# Swapping side chains on a minibinder for a nematode protein

The target is a phenazine biosynthesis-like domain-containing protein from the nematode group Rhabditina. The sequence used here may be a single domain of it.

Target sequence: MTKTYPSFIVDAFTTTSFAGNPAAVCLIPTLLTDLEYQKIAAEFNLSETAFPIPLDPKSNFKSSTKFSLRWFTPKNEVPLCGHATLATSHVLFNEIGNSNEEIQFETKSGILTVKKDGDGNVKMDFPKYELNSVNVSGLVNPLKTVFQEIEGPDFVLEVIKCITPDKNAIDSILLAKKLGVLVINLSPSIKKSDFDAFRLNVNKALEIHDGSLFRGLAISIVPSNPVSQGFIDSKNEPFDYACRYFGPWDGVNEDPATGSAQCAIGPICGKLLAKNKLYGFQAFPNRGAQFRLHLQDDRVILTGSSVTVIRGEIAYN

The binder is a 65-residue miniprotein built from strands and helices.

Starting design: MKKVEPARVKFEDGKVFLTQTIENDDGELYVREVELDEEEAERLLKLVEEARYDEARELIEEKLR

Backbone model:
Amino acid sequence: MTKTYPSFIVDAFTTTSFAGNPAAVCLIPTLLTDLEYQKIAAEFNLSETAFPIPLDPKSNFKSSTKFSLRWFTPKNEVPLCGHATLATSHVLFNEIGNSNEEIQFETKSGILTVKKDGDGNVKMDFPKYELNSVNVSGLVNPLKTVFQEIEGPDFVLEVIKCITPDKNAIDSILLAKKLGVLVINLSPSIKKSDFDAFRLNVNKALEIHDGSLFRGLAISIVPSNPVSQGFIDSKNEPFDYACRYFGPWDGVNEDPATGSAQCAIGPICGKLLAKNKLYGFQAFPNRGAQFRLHLQDDRVILTGSSVTVIRGEIAYN
Amino acid sequence: MKKVEPARVKFEDGKVFLTQTIENDDGELYVREVELDEEEAERLLKLVEEARYDEARELIEEKLR
């Protein structure tokens, strides 16, 4: 007997369709085998497919306060995926109408808590990632005043050159060691058009570094005049910062929207602007993503919008 | 309406500056740069290091009045 289950494709971290980072969400209430999940994720062939299951006794997707949550790329299960968690939350709160103000996800990376926010948005609570400023030969390090300095291995400069060969474009280098992200904070005067023109030489970067120090590389900017530099949203609201994220060491040459990376980049922006509420943009060709951050103690509250682009059912068996 | 651009903190050679983009009467944009003295810089740096951004912002706005 063929069974059908509600399934959705959601663009996460965007207010408009065909932007942000897409994820599939499948509402299959019974546990499947790892192989079955992997086959479904391969069929969708999106960056991730998410599988929530209600955990509260005698509950369903509409009533449960707790869900298990797993995420699969087309090729493997991942231990954590921020945009697919946002997508899942959006489906539960806004498509299904889950009645609770807060949902907890039990995952391989621990408990993730999400909350409704106004206008169909979702708040996610992340750790604030500790950052070090990185001393790199031949580069200035002005942020060593506010981030504890570490010495960068020689190969770090060579990786930086794979995306930003002009050292005059570089303001500072930072590392979020626990997250595994190297951040190249760029000169605040760079225009949006030039920011969009940076390209990572992926093959060269993979030759230089094996992923042991960091698995992600971000470029960021806190623009001195976001309006004149072109860092504005569709309603002409200026962004406090912009970024791009590259993860070739995880098989993702450039990611459209990387929620966890904002939890490293946001703290940099917070110090430079002395602001705890930030509006961020992640650039990606023809898509783009928006993030609202609230920096609170050792946490980052990430608020995101999502747009359902496909509603349907998946046929299983 | 006239746009409000936040002042930012600039660190250089152990000194702390506040920079702000301003618009003159002709509509031209300039960067105002104000160096903090040692006491001001120490106070601001402590607030920034401790992520006390509301207090830091008040200090910045007072200095740039």

The target site combines helices and loops. It includes a helical stretch from Gly270 to Leu273, the following loop from Ala274 to Asn276, a helical patch around Thr145, and the segment from Val222 to Ser228.

Each mutant below is made from the best design so far and compared with it. All structures and binding effects are computed, and none has been tested by experiment.

## 1. What do Ala7Leu and Arg57Leu do together?

Prediction: The mutant scores below the starting design, which stays in place.

Binder Ala7, in a loop, only grazes target Leu273, while Arg57, in the binder's second helix, hydrogen-bonds to that residue's backbone. With both leucines present, the binder cannot be placed reliably on the target. There are no trustworthy new contacts to interpret, and this mutant cannot tell us which swap is responsible.

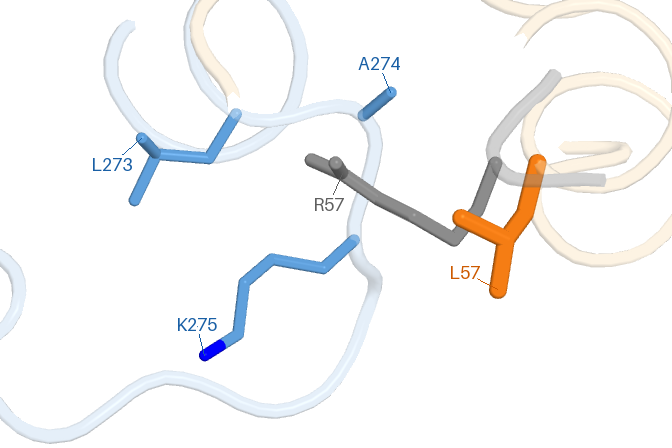
Arg57Leu beside target Leu273, Ala274 and Lys275, with the old side chain in gray, the new one in orange and target residues in blue. Dashes in these pictures mark polar contacts in a single prediction; the discussion ignores those that don't recur across predictions.

## 2. How does Val9Ile fare?

Prediction: The modelled interface improves, and Ile9 is carried forward.

Position 9, on the binder's second strand, makes a backbone-to-backbone hydrogen bond with target Leu272. Isoleucine keeps that bond and also rests against the leucine. Like valine, it is branched near the backbone and suits a strand, and its extra carbon plausibly reaches more of this nonpolar surface.

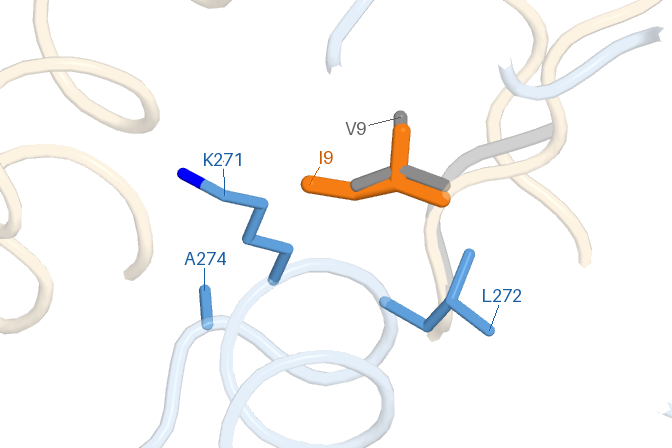
Val9Ile with target Lys271, Leu272 and Ala274.

## 3. What comes of pairing Glu5Tyr with Ala51Glu?

Prediction: Predicted affinity rises, so both swaps join the best design so far.

On the binder's first strand, Glu5 lies against target Asn225 and Pro226, and tyrosine retains only the asparagine contact. Binder Ala51, in a loop, has no consistent partner, whereas glutamate forms salt bridges with target Lys128 and Lys271. Placing a negative charge beside these lysines is an appealing explanation, although the paired swaps leave the credit unassigned.

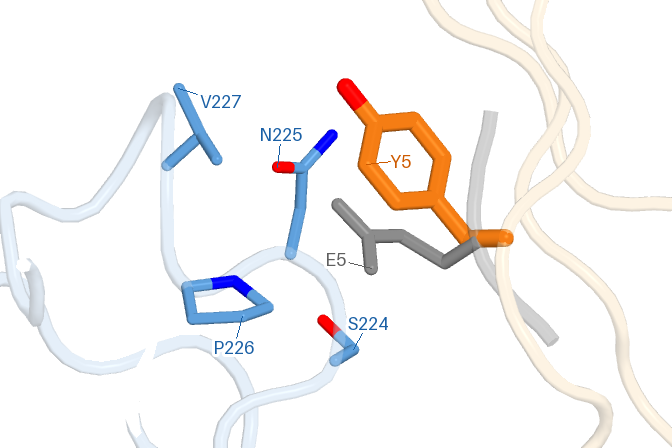
Glu5Tyr alongside target Ser224, Asn225, Pro226 and Val227.

## 4. What does Ile9Ala do?

Prediction: This swap is predicted to be severely damaging, and Ile9 stays.

Alanine preserves the backbone hydrogen bond to target Leu272, so that bond alone seems insufficient. Elsewhere, binder Tyr5 moves from target Asn225 to Val227, and binder Thr21 gains a hydrogen bond to the backbone of target Ser224. A lone methyl group may leave too much empty space at position 9, letting the binder settle differently.

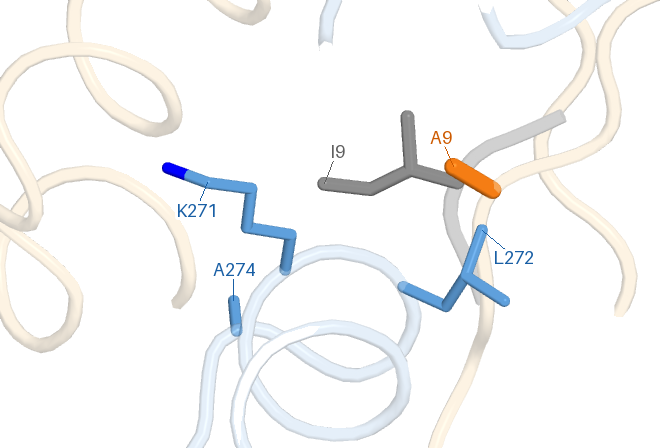
Ile9Ala near target Lys271, Leu272 and Ala274.

## 5. How does Arg8Gln compare?

Prediction: It scores level with the best design so far, which keeps Arg8.

From the binder's second strand, arginine lies along target Pro188, Val222, Ser224 and Leu273 and hydrogen-bonds to the Val222 backbone. Glutamine covers less surface, retaining Leu273, but bonds to the backbones of target Val222 and Pro223. The added polar contact may offset the lost packing.

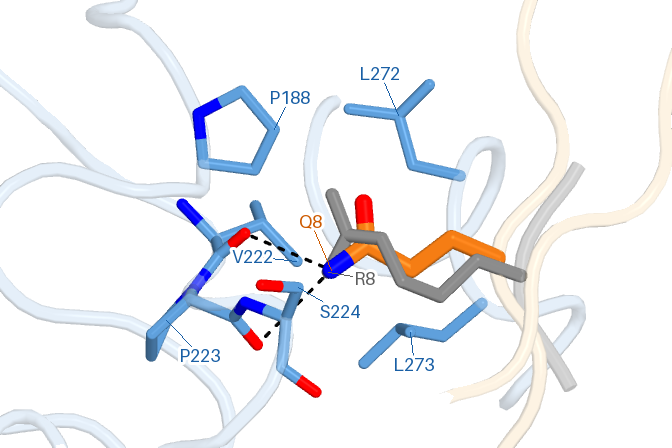
Arg8Gln among target Pro188, Val222, Pro223 and Leu273.

## 6. What is the effect of Ala7Ser?

Prediction: Serine is predicted to be tolerated, with no gain, so Ala7 remains.

Both small side chains merely brush target Leu273 from this binder loop. The new hydroxyl finds no hydrogen-bonding partner on the target, which fits a position at the edge of the interface.

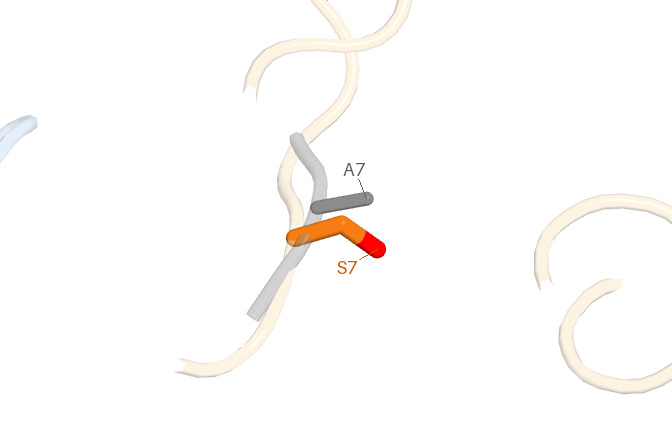
Ala7Ser, with no target residue near enough to be drawn.

## 7. What happens with Leu29Lys and Glu51Gly?

Prediction: The modelled interface deteriorates, and neither swap is kept.

Leu29, on the binder's fourth strand, skims target Asn225 and Ser228, and lysine skims only the latter. Glycine at binder position 51 gives up the salt bridges to target Lys128 and Lys271. That is the most visible loss, but glycine could also loosen the loop, and a cost from the new lysine cannot be excluded.

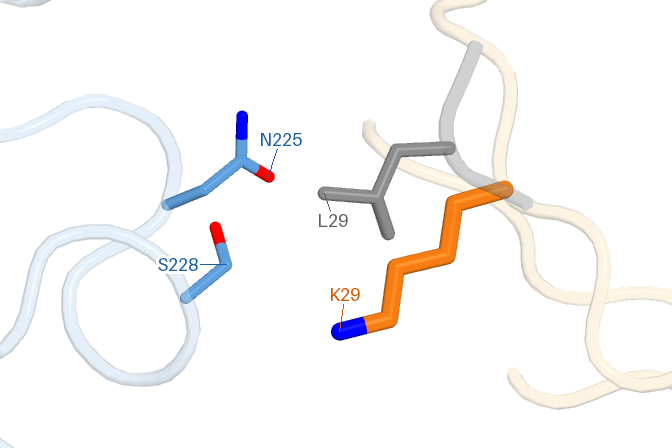
Leu29Lys with target Asn225 and Ser228.

## 8. Where does Leu45Val rank?

Prediction: It scores above the best design so far and takes its place.

Leucine and valine both sit against target Thr145 from the binder's first helix. With valine present, binder Glu49, about a turn along, also meets target Val146. The different shape at position 45 may let this helix seat more comfortably, with the benefit appearing at a neighbour.

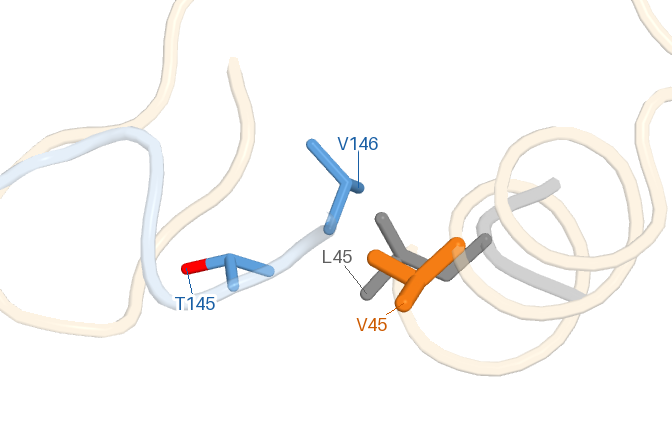
Leu45Val opposite target Thr145 and Val146.

## 9. What about Val45Ile?

Prediction: Predicted affinity is essentially unchanged, and Val45 is retained.

Isoleucine maintains the contact with target Thr145. Because it is as large as leucine yet performs like valine, size alone is unlikely to explain the previous result. Valine and isoleucine both branch at the first side-chain carbon, which may be the shape this spot prefers.

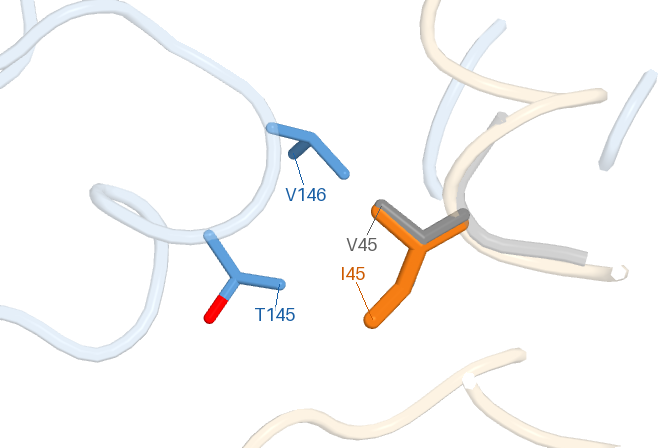
Val45Ile facing target Thr145 and Val146.

## 10. What does Arg8Met change?

Prediction: The modelled interface is about as good as before, so Arg8 stays.

In the best design so far, binder Arg8 contacts target Pro188 and Leu273 and hydrogen-bonds to the Val222 backbone. Methionine loses the bond but lies against all of these residues and target Ser224. A long, flexible side chain apparently serves here without a positive charge.

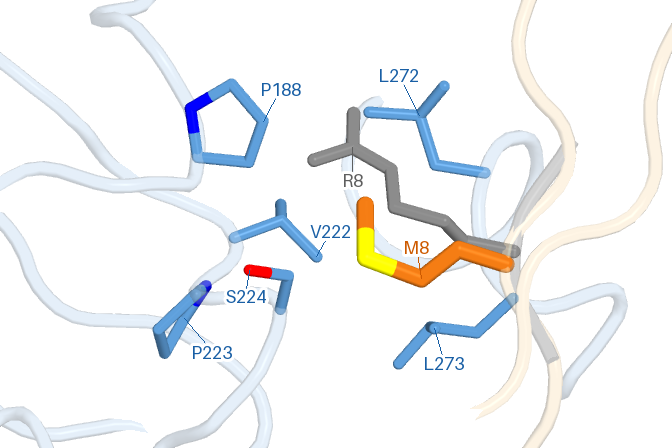
Arg8Met amid target Pro188, Val222, Ser224 and Leu273.

## 11. How do Arg8Leu and Tyr53Ala fare together?

Prediction: Predicted affinity falls, and both swaps are set aside.

Binder Leu8 trades arginine's hydrogen bond for broader packing, much as methionine does. Tyr53, in the binder's second helix, spreads across target Gly270, Lys271, Ala274, Lys275 and Asn276 and hydrogen-bonds to the Lys271 backbone. Alanine reaches only Ala274 and Lys275.

Binder Val48 also loses its backbone hydrogen bond to target Lys271, although binder Glu51 gains packing against that lysine. Removing the tyrosine is the likelier cause, but neither swap is tested alone.

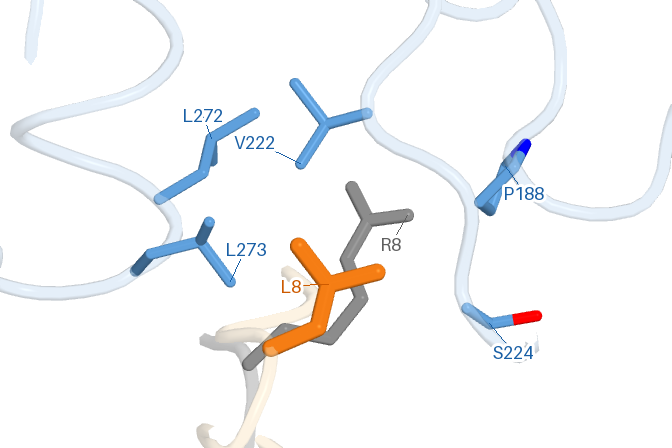
Arg8Leu with target Pro188, Val222, Ser224, Leu272 and Leu273.

## 12. What follows from Phe11Gly?

Prediction: The mutant scores far below the best design so far, which keeps Phe11.

This ring projects from the binder's second strand into a largely nonpolar patch formed by target Pro142, Leu143, Thr145, Val146 and Leu272. Glycine leaves only a glancing contact with Pro142, and a new contact between binder Arg57 and target Ala274 does not compensate. Lost hydrophobic burial probably explains the drop, perhaps compounded by glycine's tendency to destabilize strands.

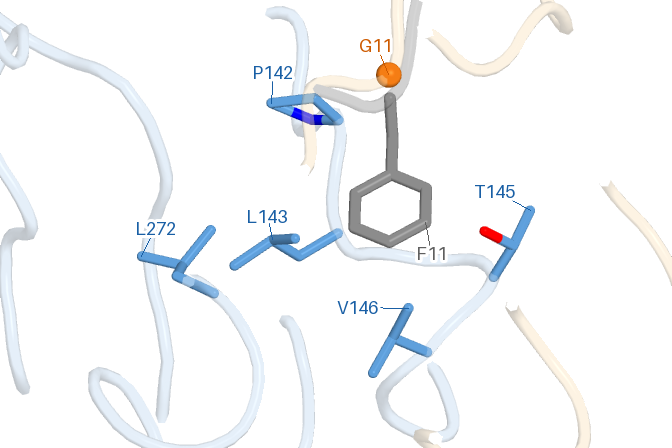
Phe11Gly beside target Pro142, Leu143, Thr145, Val146 and Leu272.

## 13. What do Phe11Gln and Tyr53Trp do as a pair?

Prediction: The modelled interface deteriorates sharply, and neither swap is adopted.

Binder Gln11 hydrogen-bonds to target Thr145 but gives up phenylalanine's broad nonpolar contact. Binder Trp53 covers the same residues as tyrosine, without the hydrogen bond to the backbone of target Lys271. Meanwhile, binder Arg8 gains a salt bridge with target Asp171, and binder Glu49 leaves target Val146.

Given the glycine result, losing Phe11 is the leading suspect, though tryptophan may contribute.

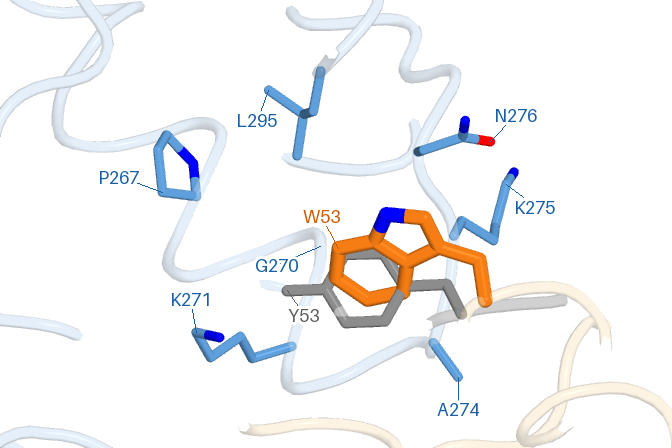
Tyr53Trp next to target Gly270, Lys271, Ala274, Lys275 and Asn276.

## 14. How does Ile9Trp compare?

Prediction: Tryptophan is predicted to be damaging, so Ile9 remains.

The large ring contacts target Val146 and Leu272, and a hydrogen bond to the backbone of target Lys271 replaces the one to Leu272. Binder Arg8, Glu49 and Arg57 pick up contacts too. However, binder Phe11 loses target Leu143 and Val146, and Arg8 loses target Pro188. The extra bulk appears to crowd the phenylalanine out of part of its patch.

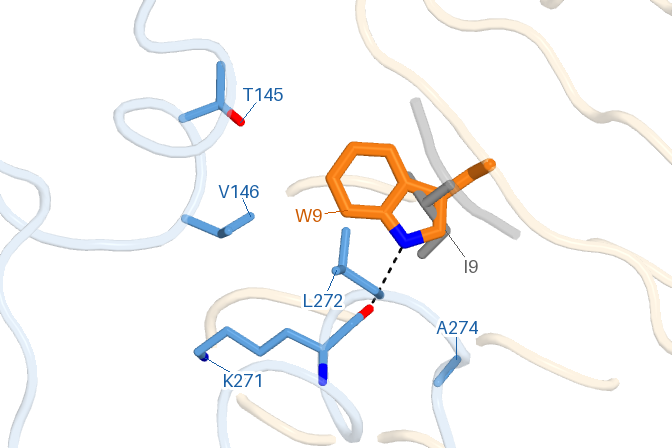
Ile9Trp among target Thr145, Val146, Lys271 and Leu272.

## 15. What is the effect of Tyr5Gln?

Prediction: Predicted affinity holds steady, and Tyr5 is kept.

Binder Tyr5 leans on target Asn225, while glutamine only grazes Asn225 and Pro226. The ring's contact therefore seems to contribute little. This hints that Ala51Glu supplies the gain in mutant 3, without proving it, since that mutant also removes a negative charge from position 5.

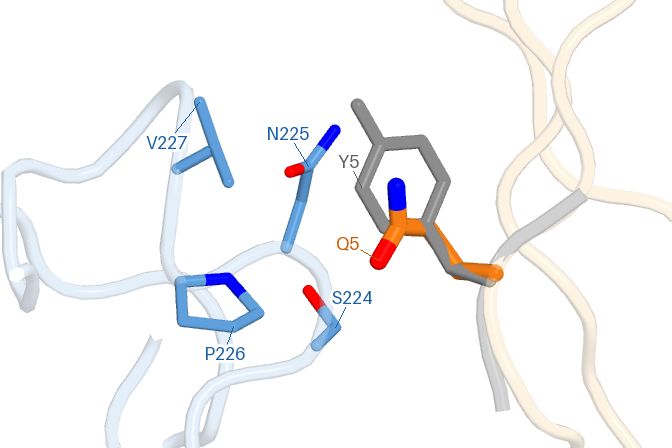
Tyr5Gln alongside target Ser224, Asn225, Pro226 and Val227.

## 16. What if Tyr5Gln comes with Glu51Thr?

Prediction: The pair scores about the same as the best design so far and is not carried forward.

Binder Gln5 now has no lasting contact with the target. Binder Glu51, which at this stage forms a salt bridge only with target Lys128, gives way to a threonine that lightly brushes target Lys128, Lys271 and Asn276.

The salt bridge thus looks dispensable here, which cautions against explaining mutants 3 and 7 by charge alone. Glutamate and threonine might both suit this loop better than alanine or glycine, but the contacts do not settle it.

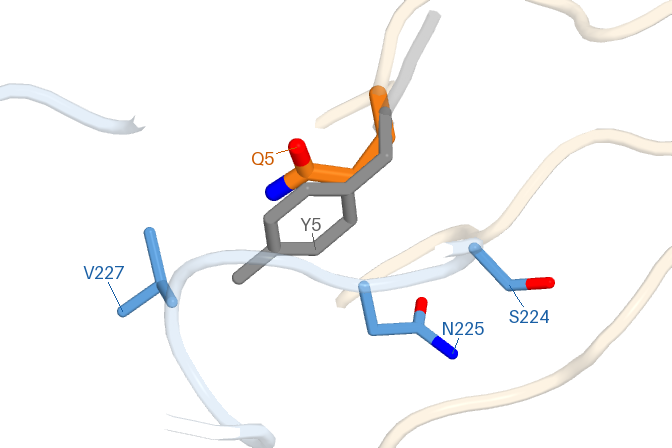
Tyr5Gln near target Ser224, Asn225 and Val227.

## 17. What does Arg57Leu do on its own?

Prediction: The swap is predicted to be tolerated but brings no advantage, so Arg57 stays.

Leucine gives up the hydrogen bond to the backbone of target Leu273 and scarcely reaches target Ala274, suggesting that the bond matters little. This points toward Ala7Leu, or the combination, as the problem in mutant 1, although the surrounding binder sequence differs between the two mutants.

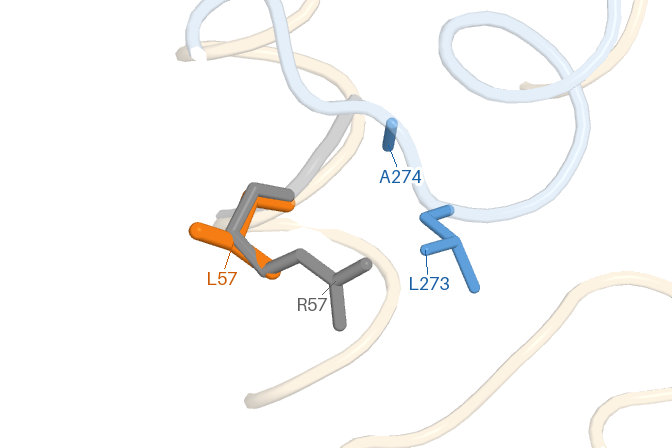
Arg57Leu with target Leu273 and Ala274.

## The best design and what the target wants

Mutant 8 is the best overall. It carries Glu5Tyr, Val9Ile, Leu45Val and Ala51Glu, scores far above the starting design, and has a confidently modelled interface.

Final design: MKKVYPARIKFEDGKVFLTQTIENDDGELYVREVELDEEEAERLVKLVEEERYDEARELIEEKLR

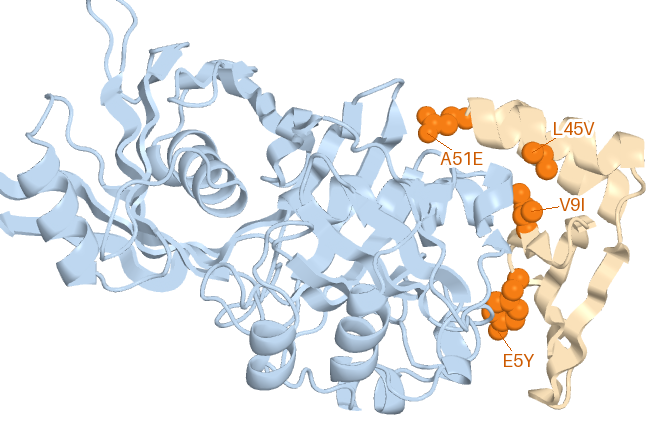
The final complex, with the target in pale blue, the binder in pale orange and side chains that differ from the start as orange spheres.

The predictions favor a nonpolar centre on the binder's second strand. Phenylalanine at position 11 covers the patch around target Leu143, Val146 and Leu272. Position 9 hydrogen-bonds through its backbone to target Leu272 and does best with isoleucine, ahead of both smaller and larger side chains.

On the binder's helices, the predictions favor valine or isoleucine over leucine at position 45, opposite target Thr145. They also support keeping Tyr53, which combines a broad ring contact with a hydrogen bond to target Lys271, although that evidence comes only from paired swaps.

Other binder positions allow more freedom. Position 8 accepts arginine, glutamine or methionine, position 5 tyrosine or glutamine, position 7 alanine or serine, and position 57 arginine or leucine. Glutamate and threonine both appear workable at position 51.

The predictions argue most clearly against removing the ring at position 11 and against alanine or tryptophan at position 9. Leucine at position 7, glycine at 51 and alanine at 53 are suspect, though never isolated. Overall, the models favor well-fitted nonpolar side chains at the centre more consistently than any single polar contact at the rim.